Stepwise mutation of a nanobody against an HhH-GPD domain-containing protein

The target was the HhH-GPD domain-containing protein from a Hydrogenothermaceae bacterium, possibly one domain of it; the binder was a 125-residue nanobody. Residues are numbered sequentially along each chain shown, so antibody numbering schemes do not apply.

Target sequence: MEDLVSLPGVGRKTASVVLGNYFNIPSIAVDTHVNRVSRRLGLTSEEKTDKIEFELMKIIPKDEWIFFSNSLILHGRYICKSKKPDCLNCDFNKLCPSKNLYL
Starting nanobody sequence: QVQLQESGGGLVQPGGSLRLSCAASGLTIRGYHMGWFRQAPGKEREFVAMIYSSGSITDYADSVKGRFTISRDNGKNTVYLQMDSLKPEDTAVYYCAAYNIIKHLLGSRGAEFSWGQGTQVTVSS

Structure prediction before any mutation:
């Protein structure tokens, strides 16, 4: 996510390396934010966490899985919020199938 | 090198049907939002249909709703546009388009549509 890579001292490669090396987690973490954001963006129509994880693993390069999940968590926390998502400040709104539901 | 190759265009009478295909190479469509646009002579290119990366969410221009159906086959790396109840106003060059939403989400600036060469559809008596 652009917001994550904008943090002082945090680059996309640096964030992925730190999380991957420190925790050694070879999967996509699908929390409530990743669930909501991935569904709203049209990446998946599944609702169950493990089905969403499986689908996302097919389309996200393996070396980007940790960065991807962290980026969507932050995007879901600060922009694509559960109630009243901030679609006007969302970089993806023009190609988001959900944009007309929350304008 | 990304290439989108449209096929299935041609001449058809009003009320007829055509099925357009878009075969992709140099990319795997699974992670892309895929769409169809069209351009009639002297007019701007206009949106026709979109099928999102999940494959179950679609969007259509009002002028084609109920008559056109977009679909995708990720195994064949191909997107389709079934066009039924064709009208003379559907006459245009139809372009396949691909948008790499995953690359955009991973922080790539300037993600743009990749475009095919187009296929001519002519609806005439």
């Amino acid at each position: 996510m652009e917001d994550l890579v904008s943090l002082p001292g945090v680059g996309r490669k640096t964030a992925s390396v730190v999380l991957g090396n420190y925790f050694n987690i070879p999967s996509i973490a699908v929390d409530t934010h990743v669930n909501r954001v991935s569904r709203r963006l049209g990446l998946t129509s599944e609702e169950k966490t493990d089905k969403i994880e499986f689908e996302l693993m097919k389309i996200i390069p393996k070396d980007e899985w940790i960065f991807f999940s962290n980026s969507l968590i932050l995007h879901g926390r600060y922009i694509c919020k559960s109630k009243k998502p901030d679609c006007l400040n969302c970089d993806f709104n023009k190609l988001c199938p959900s944009k007309n539901l929350y304008l | 090198q990304v290439q989108l190759q449209e096929s299935g265009g041609g001449l058809v009478q009003p009320g007829g049907s055509l099925r357009l295909s878009c075969a992709a190479s140099g990319l795997t469509i699974r992670g892309y939002h895929m769409g169809w646009f069209r351009q009639a002579p002297g007019k701007e290119r206009e949106f026709v249909a979109m099928i999102y990366s999940s494959g179950s969410i679609t969007d259509y221009a009002d002028s084609v709703k109920g008559r056109f159906t977009i679909s995708r086959d990720n195994g064949k790396n191909t997107v389709y546009l079934q066009m039924d109840s064709l009208k003379p106003e559907d006459t245009a060059v139809y372009y396949c388009a691909a948008y790499n939403i995953i690359k955009h989400l991973l922080g790539s600036r300037g993600a743009e549509f990749s475009w095919g060469q187009g296929t001519q559809v002519t609806v005439s008596s």

HhH-GPD proteins are best known as DNA repair enzymes. The surface addressed here combined helical residues with neighboring loops. Target residues Leu41, Ile59, Phe67, Phe68, Leu72, Phe92 and Leu95 made it largely hydrophobic, while Lys58, Glu64, Asp91 and Lys99 added charge. The loop from Gly42 to Ser45 also offered backbone for hydrogen bonding.

In the starting complex, the nanobody's third loop (CDR3) supplied most of the hydrophobic contacts. Its second loop (CDR2) lay along target residues Gly42 to Ser45 and reached Pro97, and its first loop (CDR1) contributed Arg30 and His33.

Structures and outcomes alike were computed by a prediction model; binding was never measured, and whether any of these designs binds is unknown. Each step was compared with the baseline, the best design up to that point.

1. Step 1 introduced S53P in CDR2. Predicted affinity decreased, and the baseline was kept. Binder Ser53 had shared a backbone-backbone hydrogen bond with target Gly42 and touched target Leu43. With Pro53 the model gave no reliable placement. Proline lacks a backbone N–H, so a weakened backbone pairing is a plausible reason.

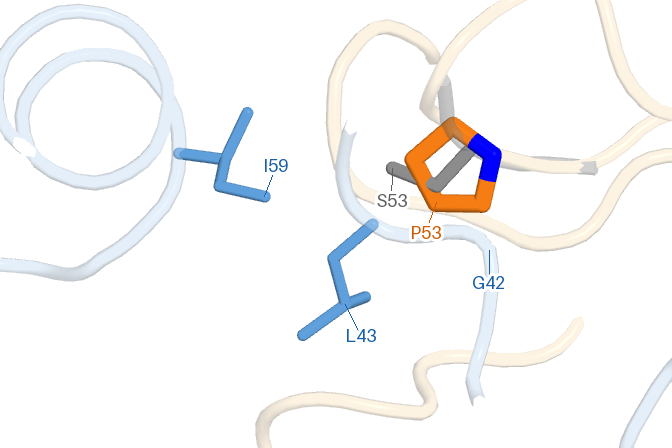
Close-up of S53P with target residues Gly42, Leu43 and Ile59 in blue, the old side chain in gray and the new one in orange. In every panel, a dashed line is a polar contact in that particular model; the text goes by what most predictions agree on, which may be fewer bonds.

2. Step 2 combined S53P/L105I, joining the CDR2 change to one in CDR3. The pair gave a predicted gain and became the new baseline. Binder Pro53 kept its contact with target Leu43 but not the hydrogen bond to Gly42. Leu105 had touched target Leu41 and Phe92; Ile105 met Phe68, Leu72 and Phe92. Binder His33 moved its hydrogen bond from the backbone of target Leu41 to that of Leu95, which it now also touched. Binder Ile57 gained contact with Gly42, while Ile101 lost Leu43. Since S53P alone had fared worse, L105I appears to have helped in the presence of Pro53; its effect beside Ser53 was not tested.

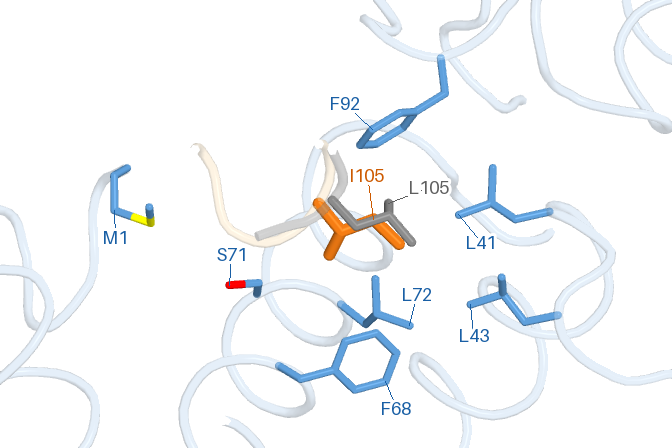
Close-up of L105I with target residues Met1, Leu41, Leu43, Phe68, Ser71, Leu72 and Phe92.

3. Step 3 made the mutation I102L in CDR3. A large predicted loss followed, and the baseline stood. Binder Ile102 had been in contact with target Leu43, Ile59 and Ile60, and no dependable pose was found for Leu102. The two side chains are equally large and both hydrophobic, so the difference may lie in where they branch; the contacts themselves do not settle it.

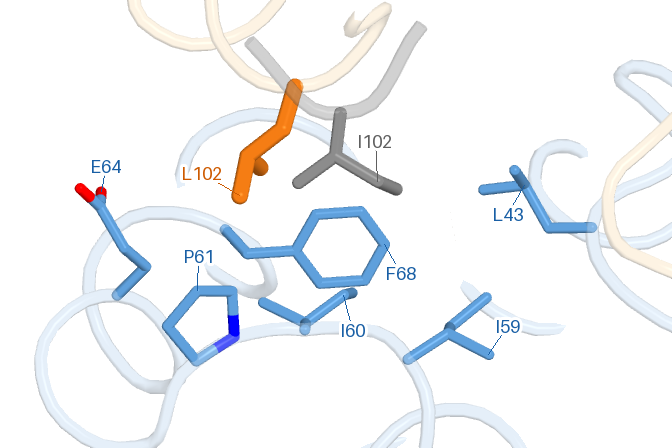
Close-up of I102L with target residues Leu43, Ile59, Ile60, Pro61, Glu64 and Phe68.

4. Step 4 tested H104F, also in CDR3. The mutation was expected to reduce affinity strongly and was not carried forward. Binder His104 had rested against target Asp91 and Phe92, an acidic residue beside an aromatic one. The position of Phe104 could not be predicted with confidence. Histidine can carry a positive charge near Asp91 and phenylalanine cannot, which may account for part of the loss.

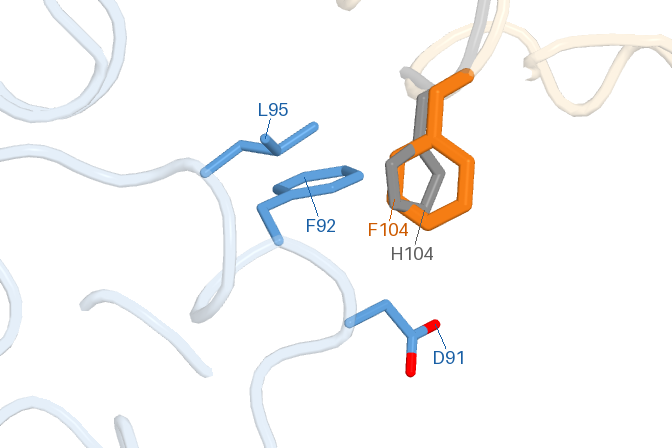
Close-up of H104F with target residues Asp91, Phe92 and Leu95.

5. Step 5 placed glutamine at the same position, H104Q. Predicted affinity decreased, though less severely than with phenylalanine, and the baseline was retained. Binder Gln104 formed a hydrogen bond to the backbone of target Asp91 and still touched Phe92. Binder Tyr52 gained a hydrogen bond to the backbone of target Leu95, but His33 lost its own bond there. Ile57 also lost contact with Gly42, and the salt bridge between binder Asp59 and target Lys99 disappeared. Glutamine is polar but neutral, so it probably could not replace a histidine able to carry charge.

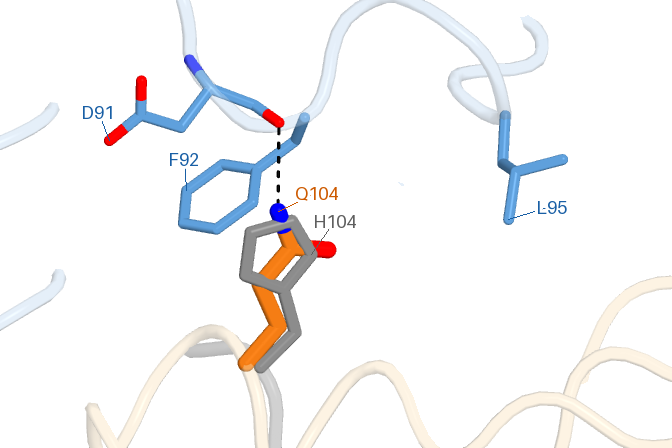
Close-up of H104Q with target residues Asp91, Phe92 and Leu95.

6. Step 6 replaced an aromatic residue of CDR3 through Y99P. The predicted loss was large, leaving the baseline as it was. Binder Tyr99 had packed against target Leu95, whereas the model could not place Pro99 reliably. Proline is smaller and has no aromatic ring, so lost hydrophobic contact with Leu95 is a likely contributor.

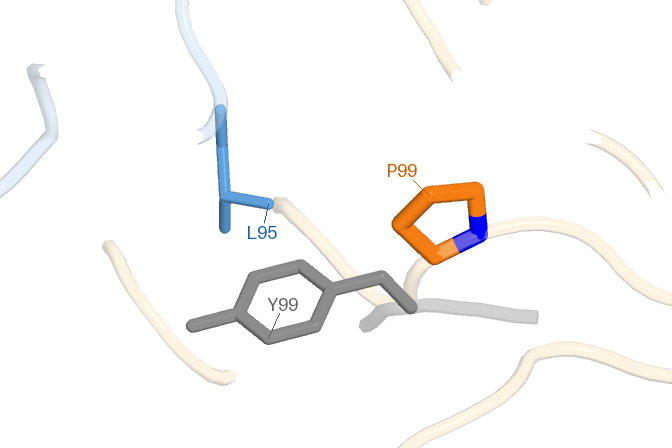
Close-up of Y99P with target residue Leu95.

7. Step 7 enlarged a small CDR2 residue with S54L. Affinity was predicted to fall sharply, and the mutation was dropped. Binder Ser54 had paired backbone to backbone with target Gly42 and lain against Thr44. No trustworthy arrangement emerged for Leu54. Leucine is considerably bulkier than serine, and crowding against this stretch of the target is a reasonable inference.

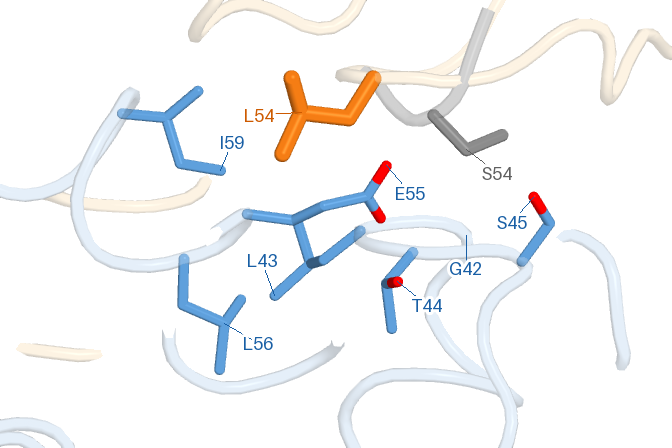
Close-up of S54L with target residues Gly42, Leu43, Thr44, Ser45, Glu55, Leu56 and Ile59.

8. Step 8 changed two neighboring CDR2 residues together, Y52H/P53L. The double mutation brought a large predicted loss, and the baseline did not change. Binder Tyr52 had contacted target Gly42 and Pro97, while Pro53 had covered Leu43. Neither replacement received a confident position. As the mutations were made together, this result could not show which was responsible.

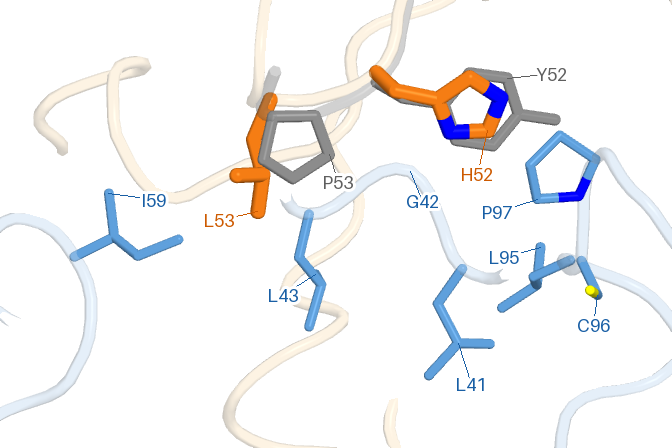
Close-up of Y52H/P53L with target residues Leu41, Gly42, Leu43, Ile59, Leu95, Cys96 and Pro97.

9. Step 9 returned to CDR3 with I105Y. It was expected to reduce affinity by a wide margin, so Ile105 remained in the baseline. That binder residue had sat among target Phe68, Leu72 and Phe92, an entirely hydrophobic group. The modelled position of Tyr105 was unreliable. Tyrosine is larger and carries a polar hydroxyl, and either property may have suited these surroundings poorly.

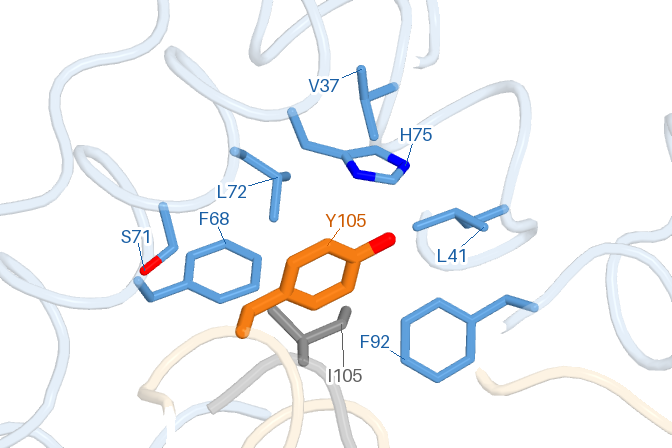
Close-up of I105Y with target residues Val37, Leu41, Phe68, Ser71, Leu72, His75 and Phe92.

10. Step 10 tested L106F, the next position along CDR3. Predicted affinity decreased greatly, and the baseline was unaltered. The backbone of binder Leu106 had hydrogen-bonded to target Arg12, while the residue packed against Glu64, Phe67 and Phe68. Phe106 could not be placed with confidence. Both side chains are hydrophobic, so the greater size of phenylalanine is the more likely problem.

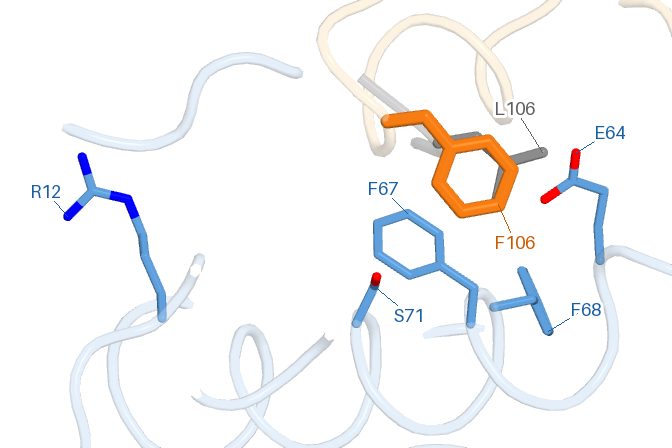
Close-up of L106F with target residues Arg12, Glu64, Phe67, Phe68 and Ser71.

11. Step 11 made Y52H on its own, with Pro53 left in place. The predicted loss was again large, and Tyr52 was kept. This single mutation was therefore enough to produce a severe loss, although the separate effect of P53L stayed unknown. Binder Tyr52 had touched target Gly42 and Pro97, and His52 had no dependable pose. Histidine is smaller and more polar than tyrosine, which probably made it a poorer partner for Pro97.

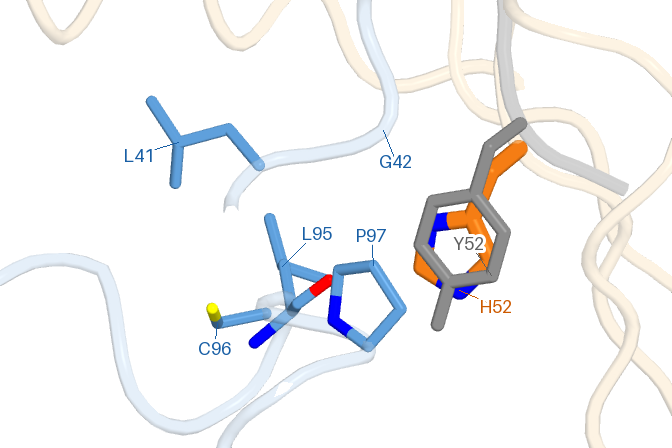
Close-up of Y52H with target residues Leu41, Gly42, Leu95, Cys96 and Pro97.

12. Step 12 introduced H104Y. A severe drop in affinity was predicted, and the baseline kept His104. The contacts at stake were those of binder His104 with target Asp91 and Phe92; the model did not settle on a position for Tyr104. Tyrosine has a polar hydroxyl but does not take on positive charge as histidine can, a difference that may matter beside Asp91.

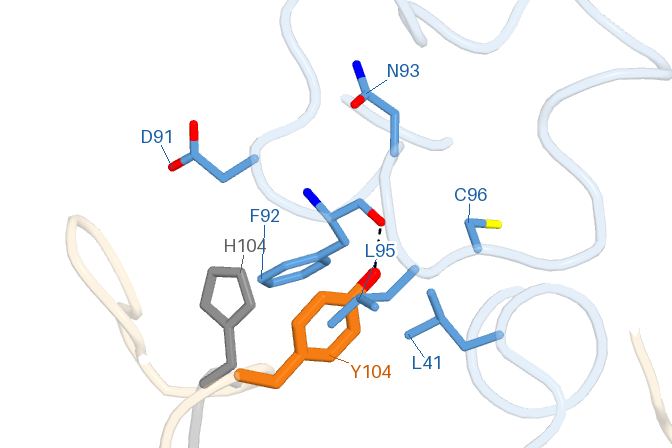
Close-up of H104Y with target residues Leu41, Asp91, Phe92, Asn93, Leu95 and Cys96.

13. Step 13 put tyrosine at position 106, L106Y. The mutation was expected to reduce affinity strongly, and Leu106 was retained. As before, this binder residue had packed against target Glu64, Phe67 and Phe68 while its backbone bonded to Arg12. The placement of Tyr106 was not reliable. Tyrosine is also larger than leucine, so limited space remains a plausible explanation.

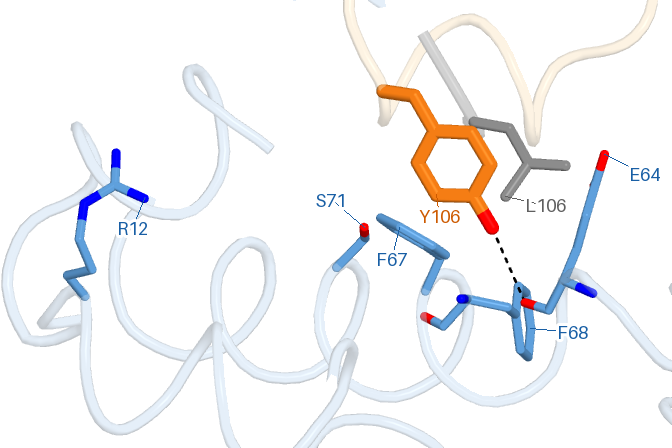
Close-up of L106Y with target residues Arg12, Glu64, Phe67, Phe68 and Ser71.

14. Step 14 trimmed a CDR2 side chain with S54A. Predicted affinity increased, and Ala54 entered the baseline. The contacts hardly explain this: like Ser54, binder Ala54 shared a backbone-backbone hydrogen bond with target Gly42 and lay against Thr44. Alanine lacks the hydroxyl of serine, so a lower cost of burying a polar group is possible, but this remains an inference.

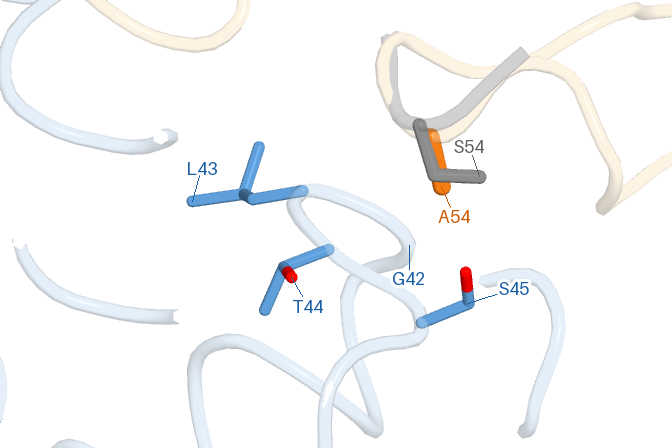
Close-up of S54A with target residues Gly42, Leu43, Thr44 and Ser45.

15. Step 15 repeated H104Q, now alongside Ala54. There was again a predicted loss, plain rather than large, and the baseline was not replaced. Binder His104 had by then formed a hydrogen bond to target Asp91 as well as touching it and Phe92. Gln104 bonded to the backbone of Asp91 and kept Phe92. Binder Tyr52 gained a hydrogen bond to the backbone of target Leu95, whereas His33 lost one there and Ile101 lost contact with Phe92. The neutral glutamine again seems an incomplete substitute for histidine near an acidic residue.

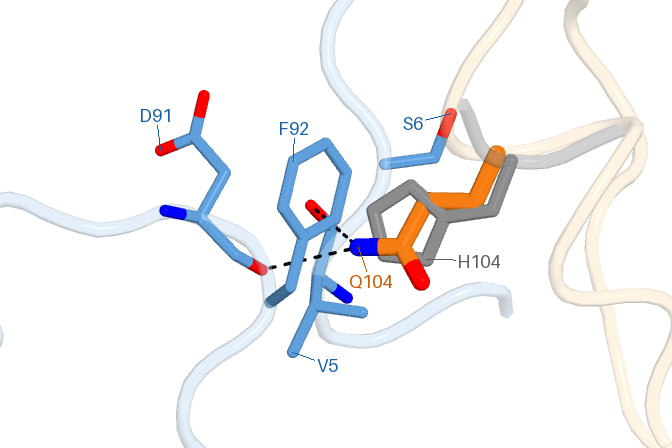
Close-up of H104Q with target residues Val5, Ser6, Asp91 and Phe92, the old binder laid onto the new pose.

16. Step 16 made the mutation H33Y in CDR1. It was expected to enhance affinity, and Tyr33 joined the baseline. Binder His33 had hydrogen-bonded to the backbone of target Leu95 and packed on that residue. Tyr33 kept the packing but directed its hydrogen bond to the backbone of Leu41, while binder Tyr52 gained one to the backbone of Leu95. The larger aromatic side chain of tyrosine may suit this hydrophobic patch better.

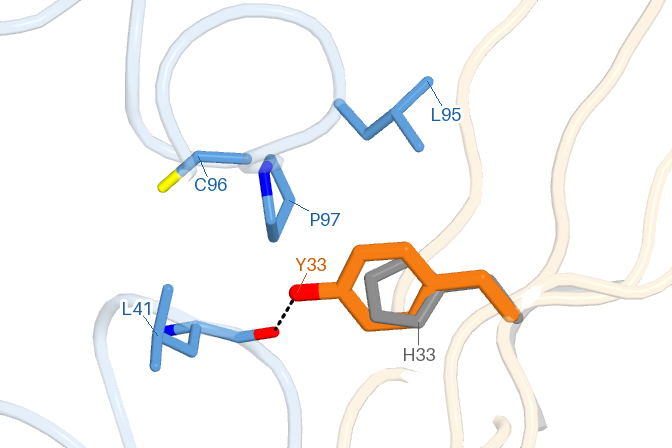
Close-up of H33Y with target residues Leu41, Leu95, Cys96 and Pro97.

The best design overall carried H33Y/S53P/S54A/L105I. Its predicted affinity was far better than that of the starting nanobody, and its interface was modelled with confidence.

Final nanobody sequence: QVQLQESGGGLVQPGGSLRLSCAASGLTIRGYYMGWFRQAPGKEREFVAMIYPAGSITDYADSVKGRFTISRDNGKNTVYLQMDSLKPEDTAVYYCAAYNIIKHILGSRGAEFSWGQGTQVTVSS

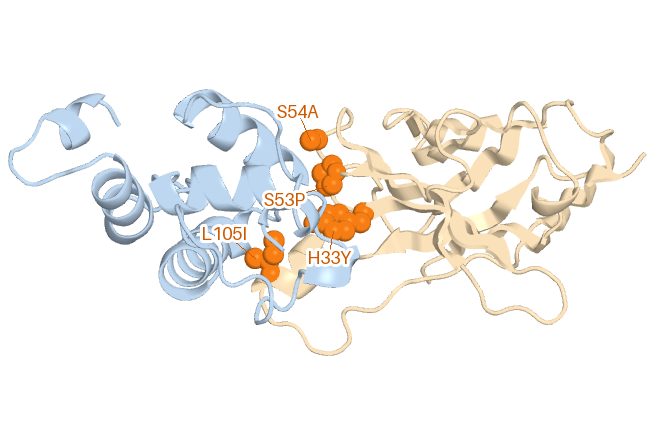
The whole final complex, with the target in pale blue, the binder in pale orange and the side chains that differ from the start as orange spheres.

Taken together, the predictions favored a binder whose CDR3 fitted the hydrophobic surface closely. Ile102 faced target Leu43, Ile59 and Ile60, and even leucine was poorly tolerated there. Position 105 favored isoleucine over tyrosine near Phe68, Leu72 and Phe92, with its advantage over leucine seen only beside Pro53. Position 106 favored leucine over larger aromatic residues. Tyr99 was preferred to proline against Leu95, and His104 to phenylalanine, tyrosine or glutamine beside Asp91 and Phe92, with glutamine the least harmful.

In CDR2, the predictions favored Tyr52 over histidine near Pro97 and a small residue at position 54, alanine above serine and leucine to be avoided. Pro53 was favorable only together with Ile105, and leucine at position 53 was never judged alone. In CDR1, tyrosine was preferred to histidine at position 33, where it met Leu41 and Leu95. Binder Arg30 remained close to target Lys58, a pairing of like charges that no step examined.